Scientist: The target is a DUF4258 domain-containing protein from Mesorhizobium.

Target sequence: MVRGCDWPKGQATEEIRAIARSDSLTISYKRHAIERIAERNIIMGDVLYVLKTGFVHMEPMETTRAAYKKYAMEGLCPNGGNRTLRVIVVPEKAAVFLKIVSVMWVDEVSTRAGTLNGEDDE

Starting nanobody, numbered sequentially: QVQLQESGGGLVQSGGSLRLSCAASRNISSIINMGWYRQAPGNQRELVASIASNGRTYYVDSVKGRFTISRDIAENTVYLQMNSLNPEDTAVYYCKGEEFVGDTLTDYWGKGTQVTVSS

In silico complex, binder last:
Amino acid sequence: MVRGCDWPKGQATEEIRAIARSDSLTISYKRHAIERIAERNIIMGDVLYVLKTGFVHMEPMETTRAAYKKYAMEGLCPNGGNRTLRVIVVPEKAAVFLKIVSVMWVDEVSTRAGTLNGEDDE
Amino acid sequence: QVQLQESGGGLVQSGGSLRLSCAASRNISSIINMGWYRQAPGNQRELVASIASNGRTYYVDSVKGRFTISRDIAENTVYLQMNSLNPEDTAVYYCKGEEFVGDTLTDYWGKGTQVTVSS
């Protein structure tokens, strides 16, 4: 049994929001996520905003750890105007923990060659 | 503050349709997300559908293809068109608005409207 790490999209939305809104939240960023944030002029506060108010639009993605899934949390953010920010996140509910794997503007994602590099293959 | 008022609930036969409305007390174009949640007896309130301030929509899998969320900005109203209803859709449906005031996330809730789908 997977402890809240293999959720359908609707449940994932509410579970990730609950983790992000907790006073006990710990966030970790993979190196590539930090680089993407800087390269794309994304503000760290906007990432948290999307984690608190966004929606999981895509089916969960596999990670290298079979018990865990990656989720694409998407939404508006204060410094994005009408653009949609996507945050690729691996949640750990029991630890009140979110690992940020990648961040991107949805309108910049290529459906061809660039999509694999826009999502962390870890 | 935003006041939300739902309407359009009622009793309907399985396979039927209903249209819910959520009228807001002020302009909704700046509210991040407007959406619908539902709560059946004994269950937690669950997300059904949402529409963002830029018009982007979201649906949970159980209603996708059957329900359509839309809005009329001029009337400050959000709608949920519910088609092909079945008894599992029976619940109180709540309208929700989400807004940041500074760094404080504020949820606005309507009082709810009952939807009952008979077999």

Colleague: All the structures and binding outcomes here are computed, not measured.

Scientist: Does the nanobody bind better or worse with Ile32Phe in CDR1 and Asn54Met in CDR2?

Colleague: Worse; predicted binding drops. Both replacements add hydrophobic bulk, but neither the starting design nor this variant docks reliably, so no contacts explain it.

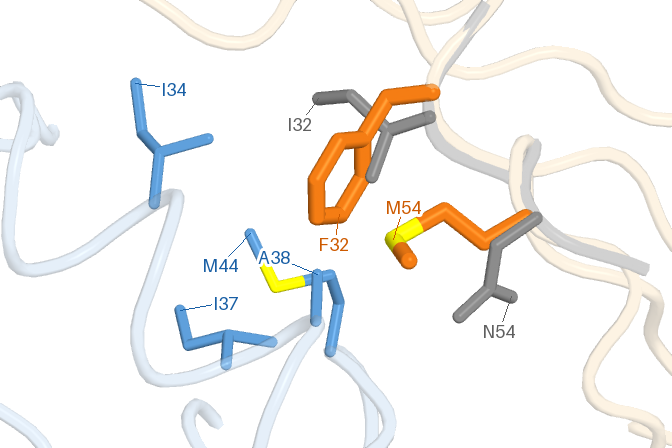
Ile32Phe and Asn54Met near target Ile34, Ile37 and Met44, with old side chains gray, new ones orange and target residues blue. Dashes in these pictures mark polar contacts in a single prediction; the text goes by what most predictions agree on, which may be fewer bonds.

Scientist: Do Ile32Trp, Ser53Glu and Tyr58Ser make a weaker or stronger partner?

Colleague: Weaker, the predictions suggest. CDR1 gains a large ring, while CDR2 loses one and gains a negative charge. The binding position remains uncertain.

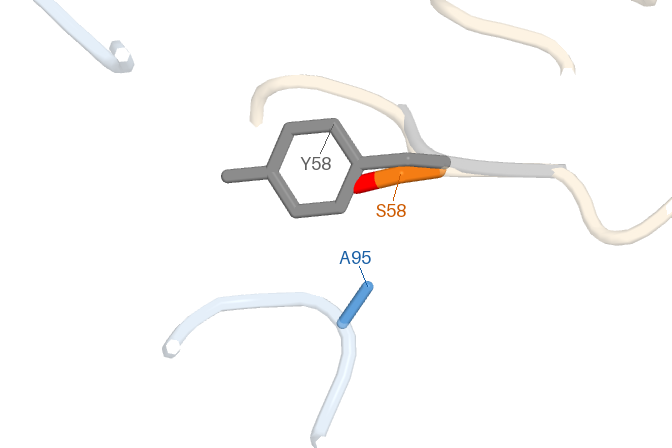
Tyr58Ser with target Ala95.

Scientist: Any binding benefit from Ile32Met with Arg56Tyr?

Colleague: None; the pair is a predicted liability. It makes a CDR1 side chain more flexible and removes a CDR2 charge, but I can't separate their effects.

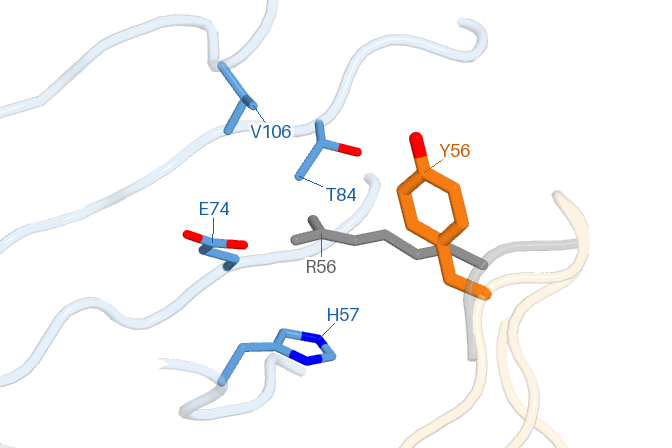
Arg56Tyr with target His57, Glu74 and Thr84.

Scientist: Is Ser53Phe an improvement?

Colleague: No, it's a predicted step backward. A small polar CDR2 residue becomes aromatic, again without a dependable complex to interpret.

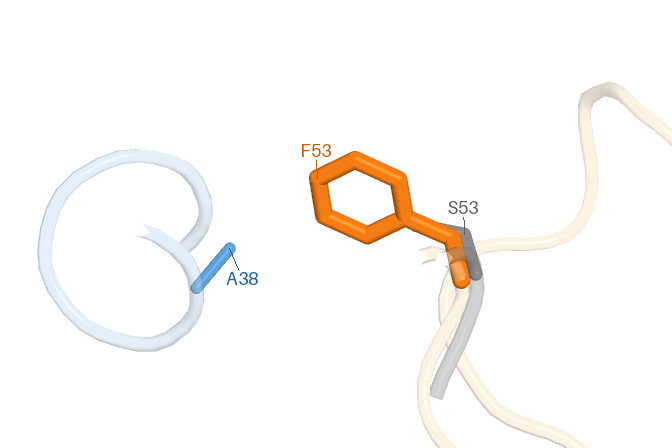
Ser53Phe with target Ala38.

Scientist: I'm considering ordering Leu105Met, in CDR3. Does it bind better or worse?

Colleague: Worse; modelled binding falls. Methionine stays hydrophobic but lacks leucine's branch. The docking is too uncertain to say whether that matters.

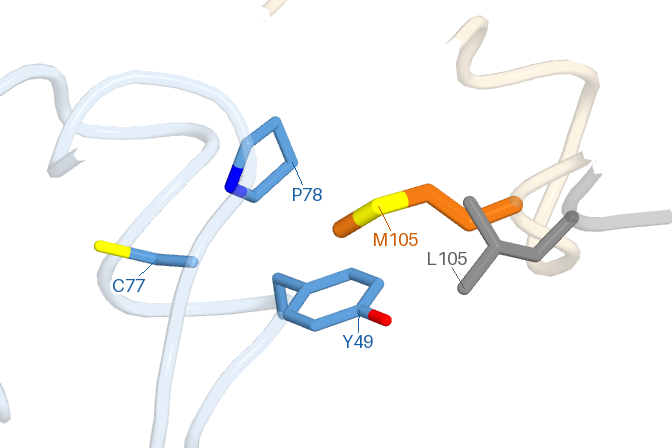
Leu105Met with target Tyr49, Cys77 and Pro78.

Scientist: Is Ile32Arg weaker or stronger?

Colleague: Weaker, by prediction. A positive charge here doesn't settle the binder onto a site either. The starting design remains the parent sequence.

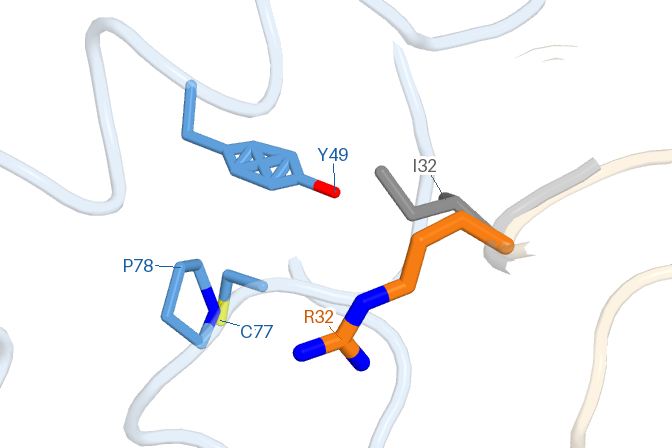
Ile32Arg with target Tyr49, Cys77 and Pro78.

Scientist: Any benefit from Phe100Tyr in CDR3?

Colleague: Yes, a predicted benefit, and this becomes the parent sequence. The binder now docks in a defined way, with its Tyr100 against target Tyr49. The added hydroxyl may suit a partly exposed spot while preserving aromatic packing, though no hydrogen bond is evident.

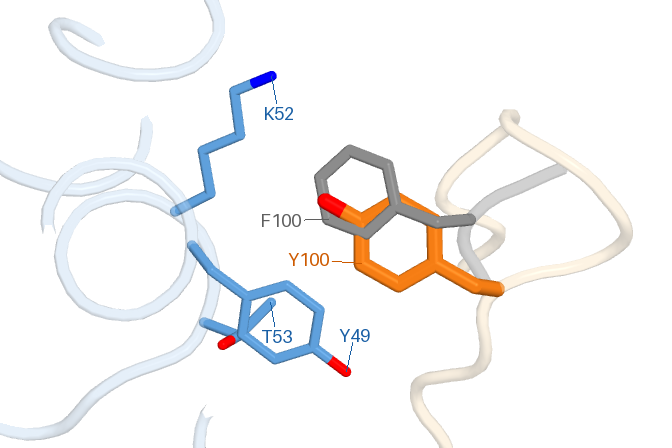
Phe100Tyr with target Tyr49, Lys52 and Thr53.

Scientist: Do Ala52Ser and Asp103Gly improve on that?

Colleague: Yes, a computed improvement, and both carry forward. In CDR2, Ala52 rests on target Leu76, whereas Ser52 only grazes it and Phe55. Binder Arg56 shifts from target Thr84 to His57, and binder Tyr58 gains packing and a backbone hydrogen bond with target Val56. CDR2 may be seating better. Position 103 in CDR3 makes no lasting contact either way, but either replacement could be responsible.

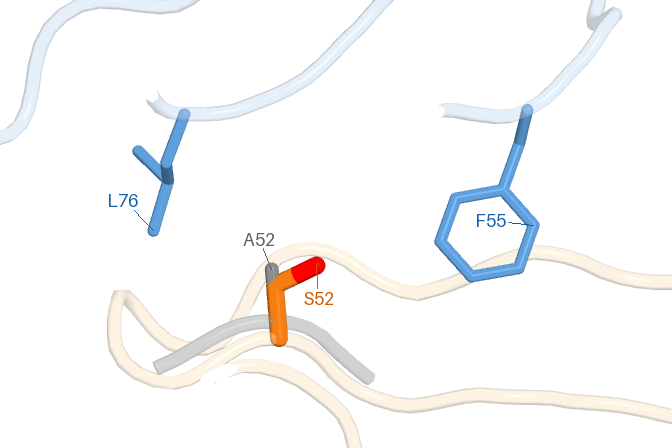
Ala52Ser with target Phe55 and Leu76.

Scientist: Would Tyr100Arg with Leu105Ser bind better or worse?

Colleague: Far worse; predicted binding drops sharply. In the parent sequence, Tyr100 meets target Tyr49, and Leu105 lies against target Arg21 and Thr53. With the ring and the hydrophobic branch gone, reliable docking disappears.

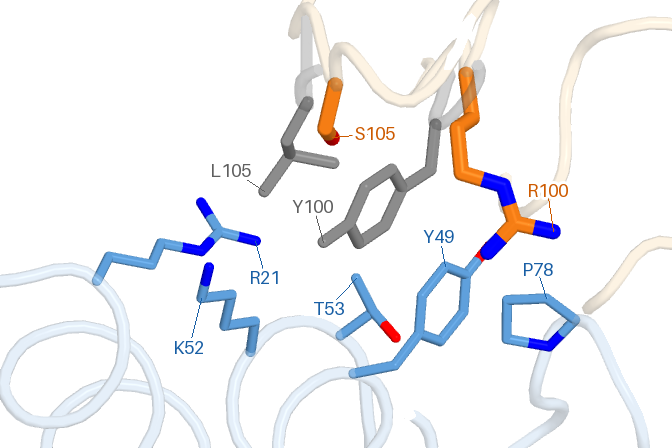
Tyr100Arg and Leu105Ser overlaid on the earlier pose, with target Arg21, Tyr49 and Thr53.

Scientist: And Leu105Ser alone, weaker or stronger?

Colleague: Much weaker in the predictions. This replacement is enough to unsettle the complex. Serine is probably too short and polar to cover target Thr53 and the hydrocarbon stem of Arg21.

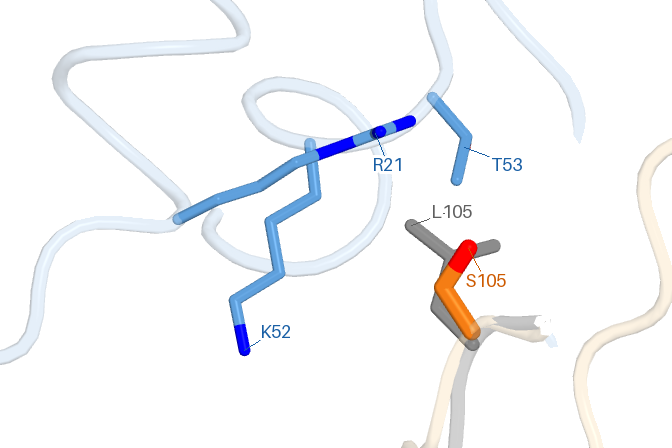
Leu105Ser overlaid on the earlier pose, with target Arg21, Lys52 and Thr53.

Scientist: Any benefit from Tyr58Phe in CDR2?

Colleague: Yes, a predicted gain, and it joins the parent sequence. The ring gives up hydrogen bonds to target Thr13 and the Val56 backbone, along with Val56 packing, but keeps Phe55 and His57 and picks up Lys9. Binder Asp61 also reaches that lysine, while binder Leu105 loses target Thr53. The new packing may outweigh the lost bonds.

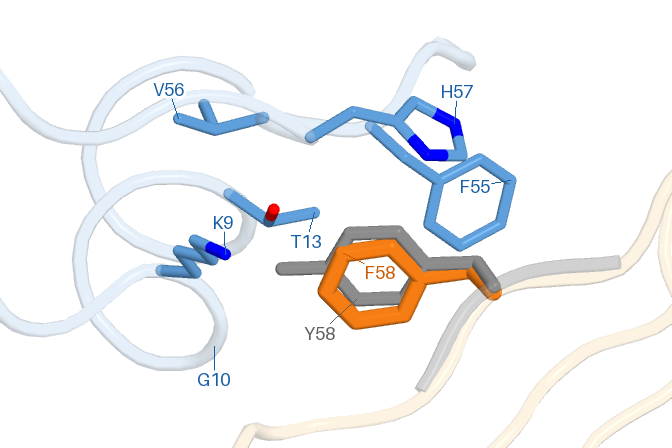
Tyr58Phe with target Lys9, Thr13, Phe55, Val56 and His57.

Scientist: Is Ser50Asn with Leu105Asn an improvement?

Colleague: No, a large predicted step backward, with no trustworthy docking. In the parent sequence, CDR2's Ser50 sits against target Phe55 and Leu105 against target Arg21. A polar residue at 105 may hurt as serine does, though the bulkier residue at 50 could contribute.

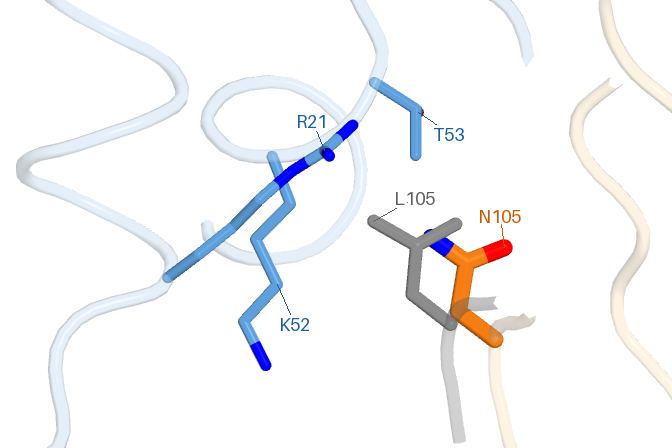
Leu105Asn overlaid on the earlier pose, with target Arg21, Lys52 and Thr53.

Scientist: Does Ile32Tyr bind better or worse?

Colleague: Far worse, as modelled. Isoleucine contacts target Tyr49 and Thr53; tyrosine keeps Tyr49 and trades Thr53 for Leu76 and Pro78. Binder Asn54, Tyr100 and Leu105 even gain contacts with target Asn82, Pro78 and Thr53, respectively. The contacts don't explain the drop.

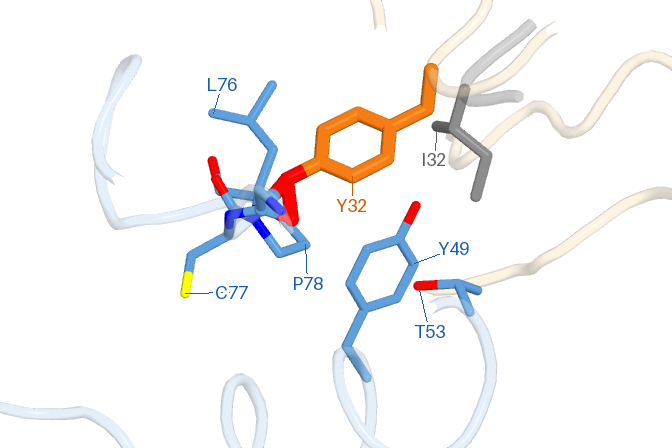
Ile32Tyr with target Tyr49, Thr53, Leu76 and Pro78.

Scientist: Is Leu105Ile a weaker or stronger partner?

Colleague: Weaker, it appears from the predictions. The binder docks differently, with residue 105 on target Tyr29 and Met44 instead of Arg21. Isoleucine branches closer to the backbone, so shape seems to matter as well as hydrophobicity.

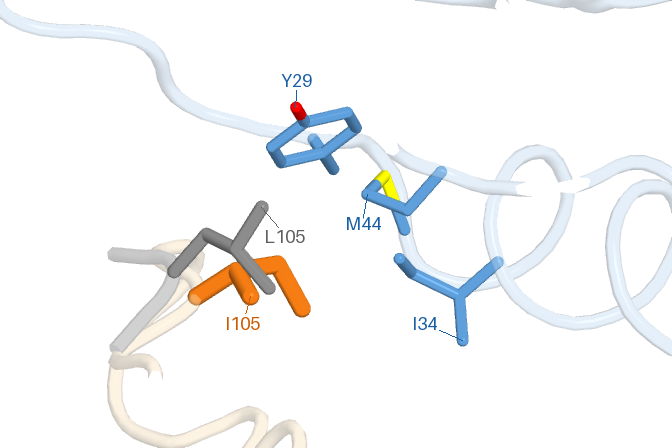
Leu105Ile with target Tyr29, Ile34 and Met44, the old binder overlaid on the new pose.

Scientist: Any benefit from Ile31Phe, Ile32Val and Gly102Arg together?

Colleague: Yes, a predicted benefit, and all three enter the parent sequence. The smaller Val32 keeps target Tyr49 but releases Thr53, which binder Leu105 regains, while binder Tyr100 adds target Pro78. Positions 31 in CDR1 and 102 in CDR3 have no persistent target contact before or after. Valine may leave CDR3 room to settle, but no replacement can take sole credit.

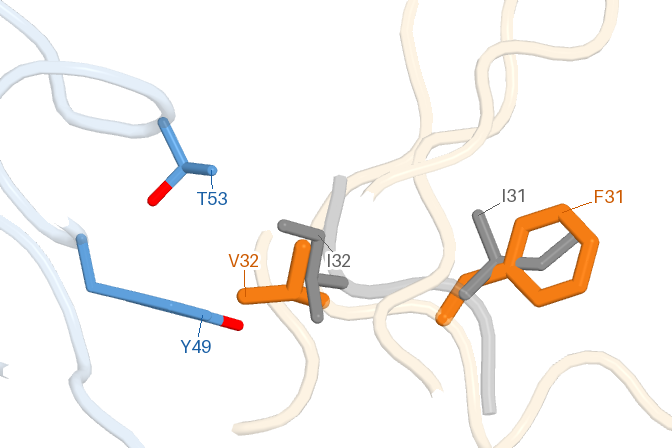
Ile32Val and Ile31Phe with target Tyr49 and Thr53.

Scientist: Is the variant with Ser50Phe, Arg56Thr and Glu98Asp an improvement?

Colleague: No, a major computed setback. Thr56 loses arginine's salt bridge to target Glu74 and its packing against His57. In CDR3, the shorter Asp98 only brushes target Arg17, where glutamate forms a salt bridge. Phe50 still meets target Phe55, but binder Phe58 loses target Lys9. The broken bridges are plausible causes, though neither is tested alone.

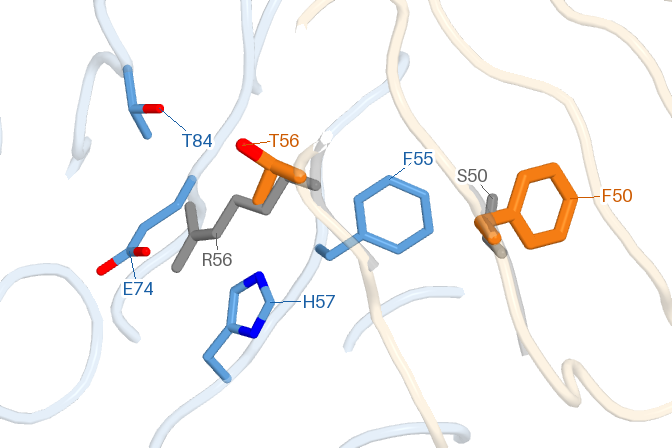
Arg56Thr and Ser50Phe with target Phe55, His57 and Glu74.

Scientist: Before I order Asp107Asn, does it bind better or worse?

Colleague: Far worse; expected binding falls steeply. Asp107 in CDR3 forms a salt bridge with target Arg21. Asparagine is similar in size but neutral, and the docking becomes uncertain, which suggests the charge matters.

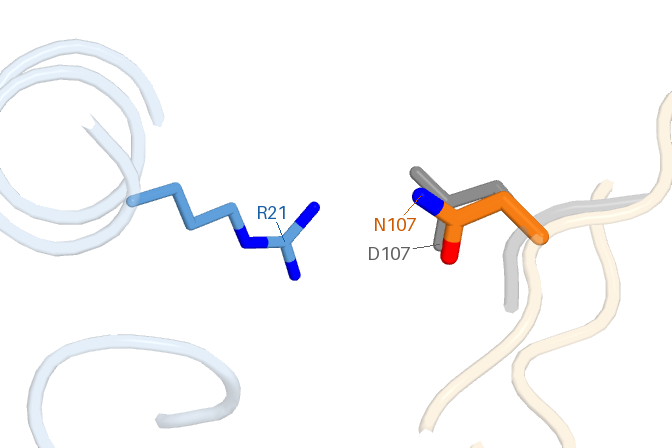
Asp107Asn overlaid on the earlier pose, with target Arg21.

Scientist: Is Ser50Leu weaker or stronger?

Colleague: Much weaker, by prediction. Leucine still touches target Phe55, but its neighbours rearrange. Binder Leu47 moves from that ring to target Glu14, and binder Asp61 loses its packing against target Lys9. Binder Ser52 and Phe58 gain packing with target Phe55 and Val56, respectively, apparently without compensating. The extra bulk probably crowds this patch.

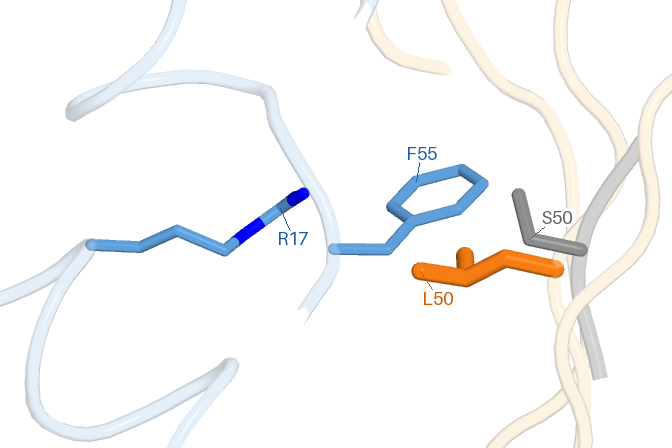
Ser50Leu with target Arg17 and Phe55.

Scientist: Which design comes out best overall?

Colleague: The one carrying Ile31Phe, Ile32Val, Ala52Ser, Tyr58Phe, Phe100Tyr, Gly102Arg and Asp103Gly. It is predicted to bind far better than the start, with a confidently modelled interface.

Final sequence: QVQLQESGGGLVQSGGSLRLSCAASRNISSFVNMGWYRQAPGNQRELVASISSNGRTFYVDSVKGRFTISRDIAENTVYLQMNSLNPEDTAVYYCKGEEYVRGTLTDYWGKGTQVTVSS

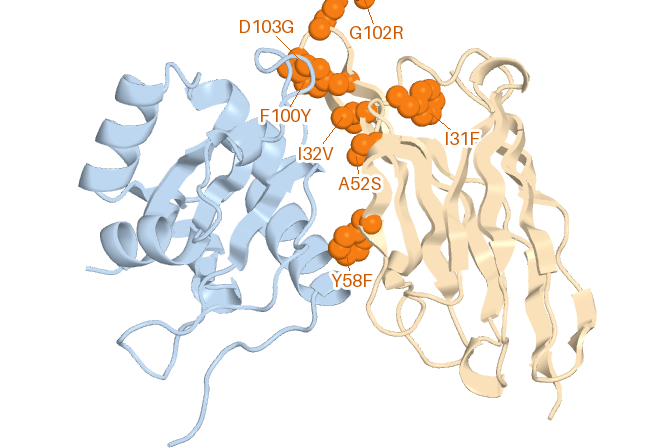
The final complex, with the target pale blue, the binder pale orange and side chains that differ from the start as orange spheres.

Scientist: What does this target want from a binder?

Colleague: The predictions favor packing around two target aromatics, Phe55 and Tyr49. Binder Asn33, Leu47, Ser50 and Phe58 surround the first, with a small residue preferred at 50 and phenylalanine over tyrosine at 58. Binder Val32 and Tyr100 meet the second, suggesting a compact hydrophobic residue at 32 and a hydroxyl-bearing ring at 100. Leucine is preferred at 105, against target Thr53.

Polar contacts complete the modelled interface. Binder Arg56, Asp61, Glu98 and Asp107 form salt bridges with target Glu74, Lys9, Arg17 and Arg21, respectively, with the clearest evidence for keeping the charge at 107. Binder Asn33 and Tyr37 hydrogen-bond to the target's Thr53 backbone and Glu14, though no variant tests them.

The predictions argue against bulky or charged residues at binder position 32, larger residues at 50, polar or differently shaped ones at 105, and shortening or neutralizing the salt-bridge partners.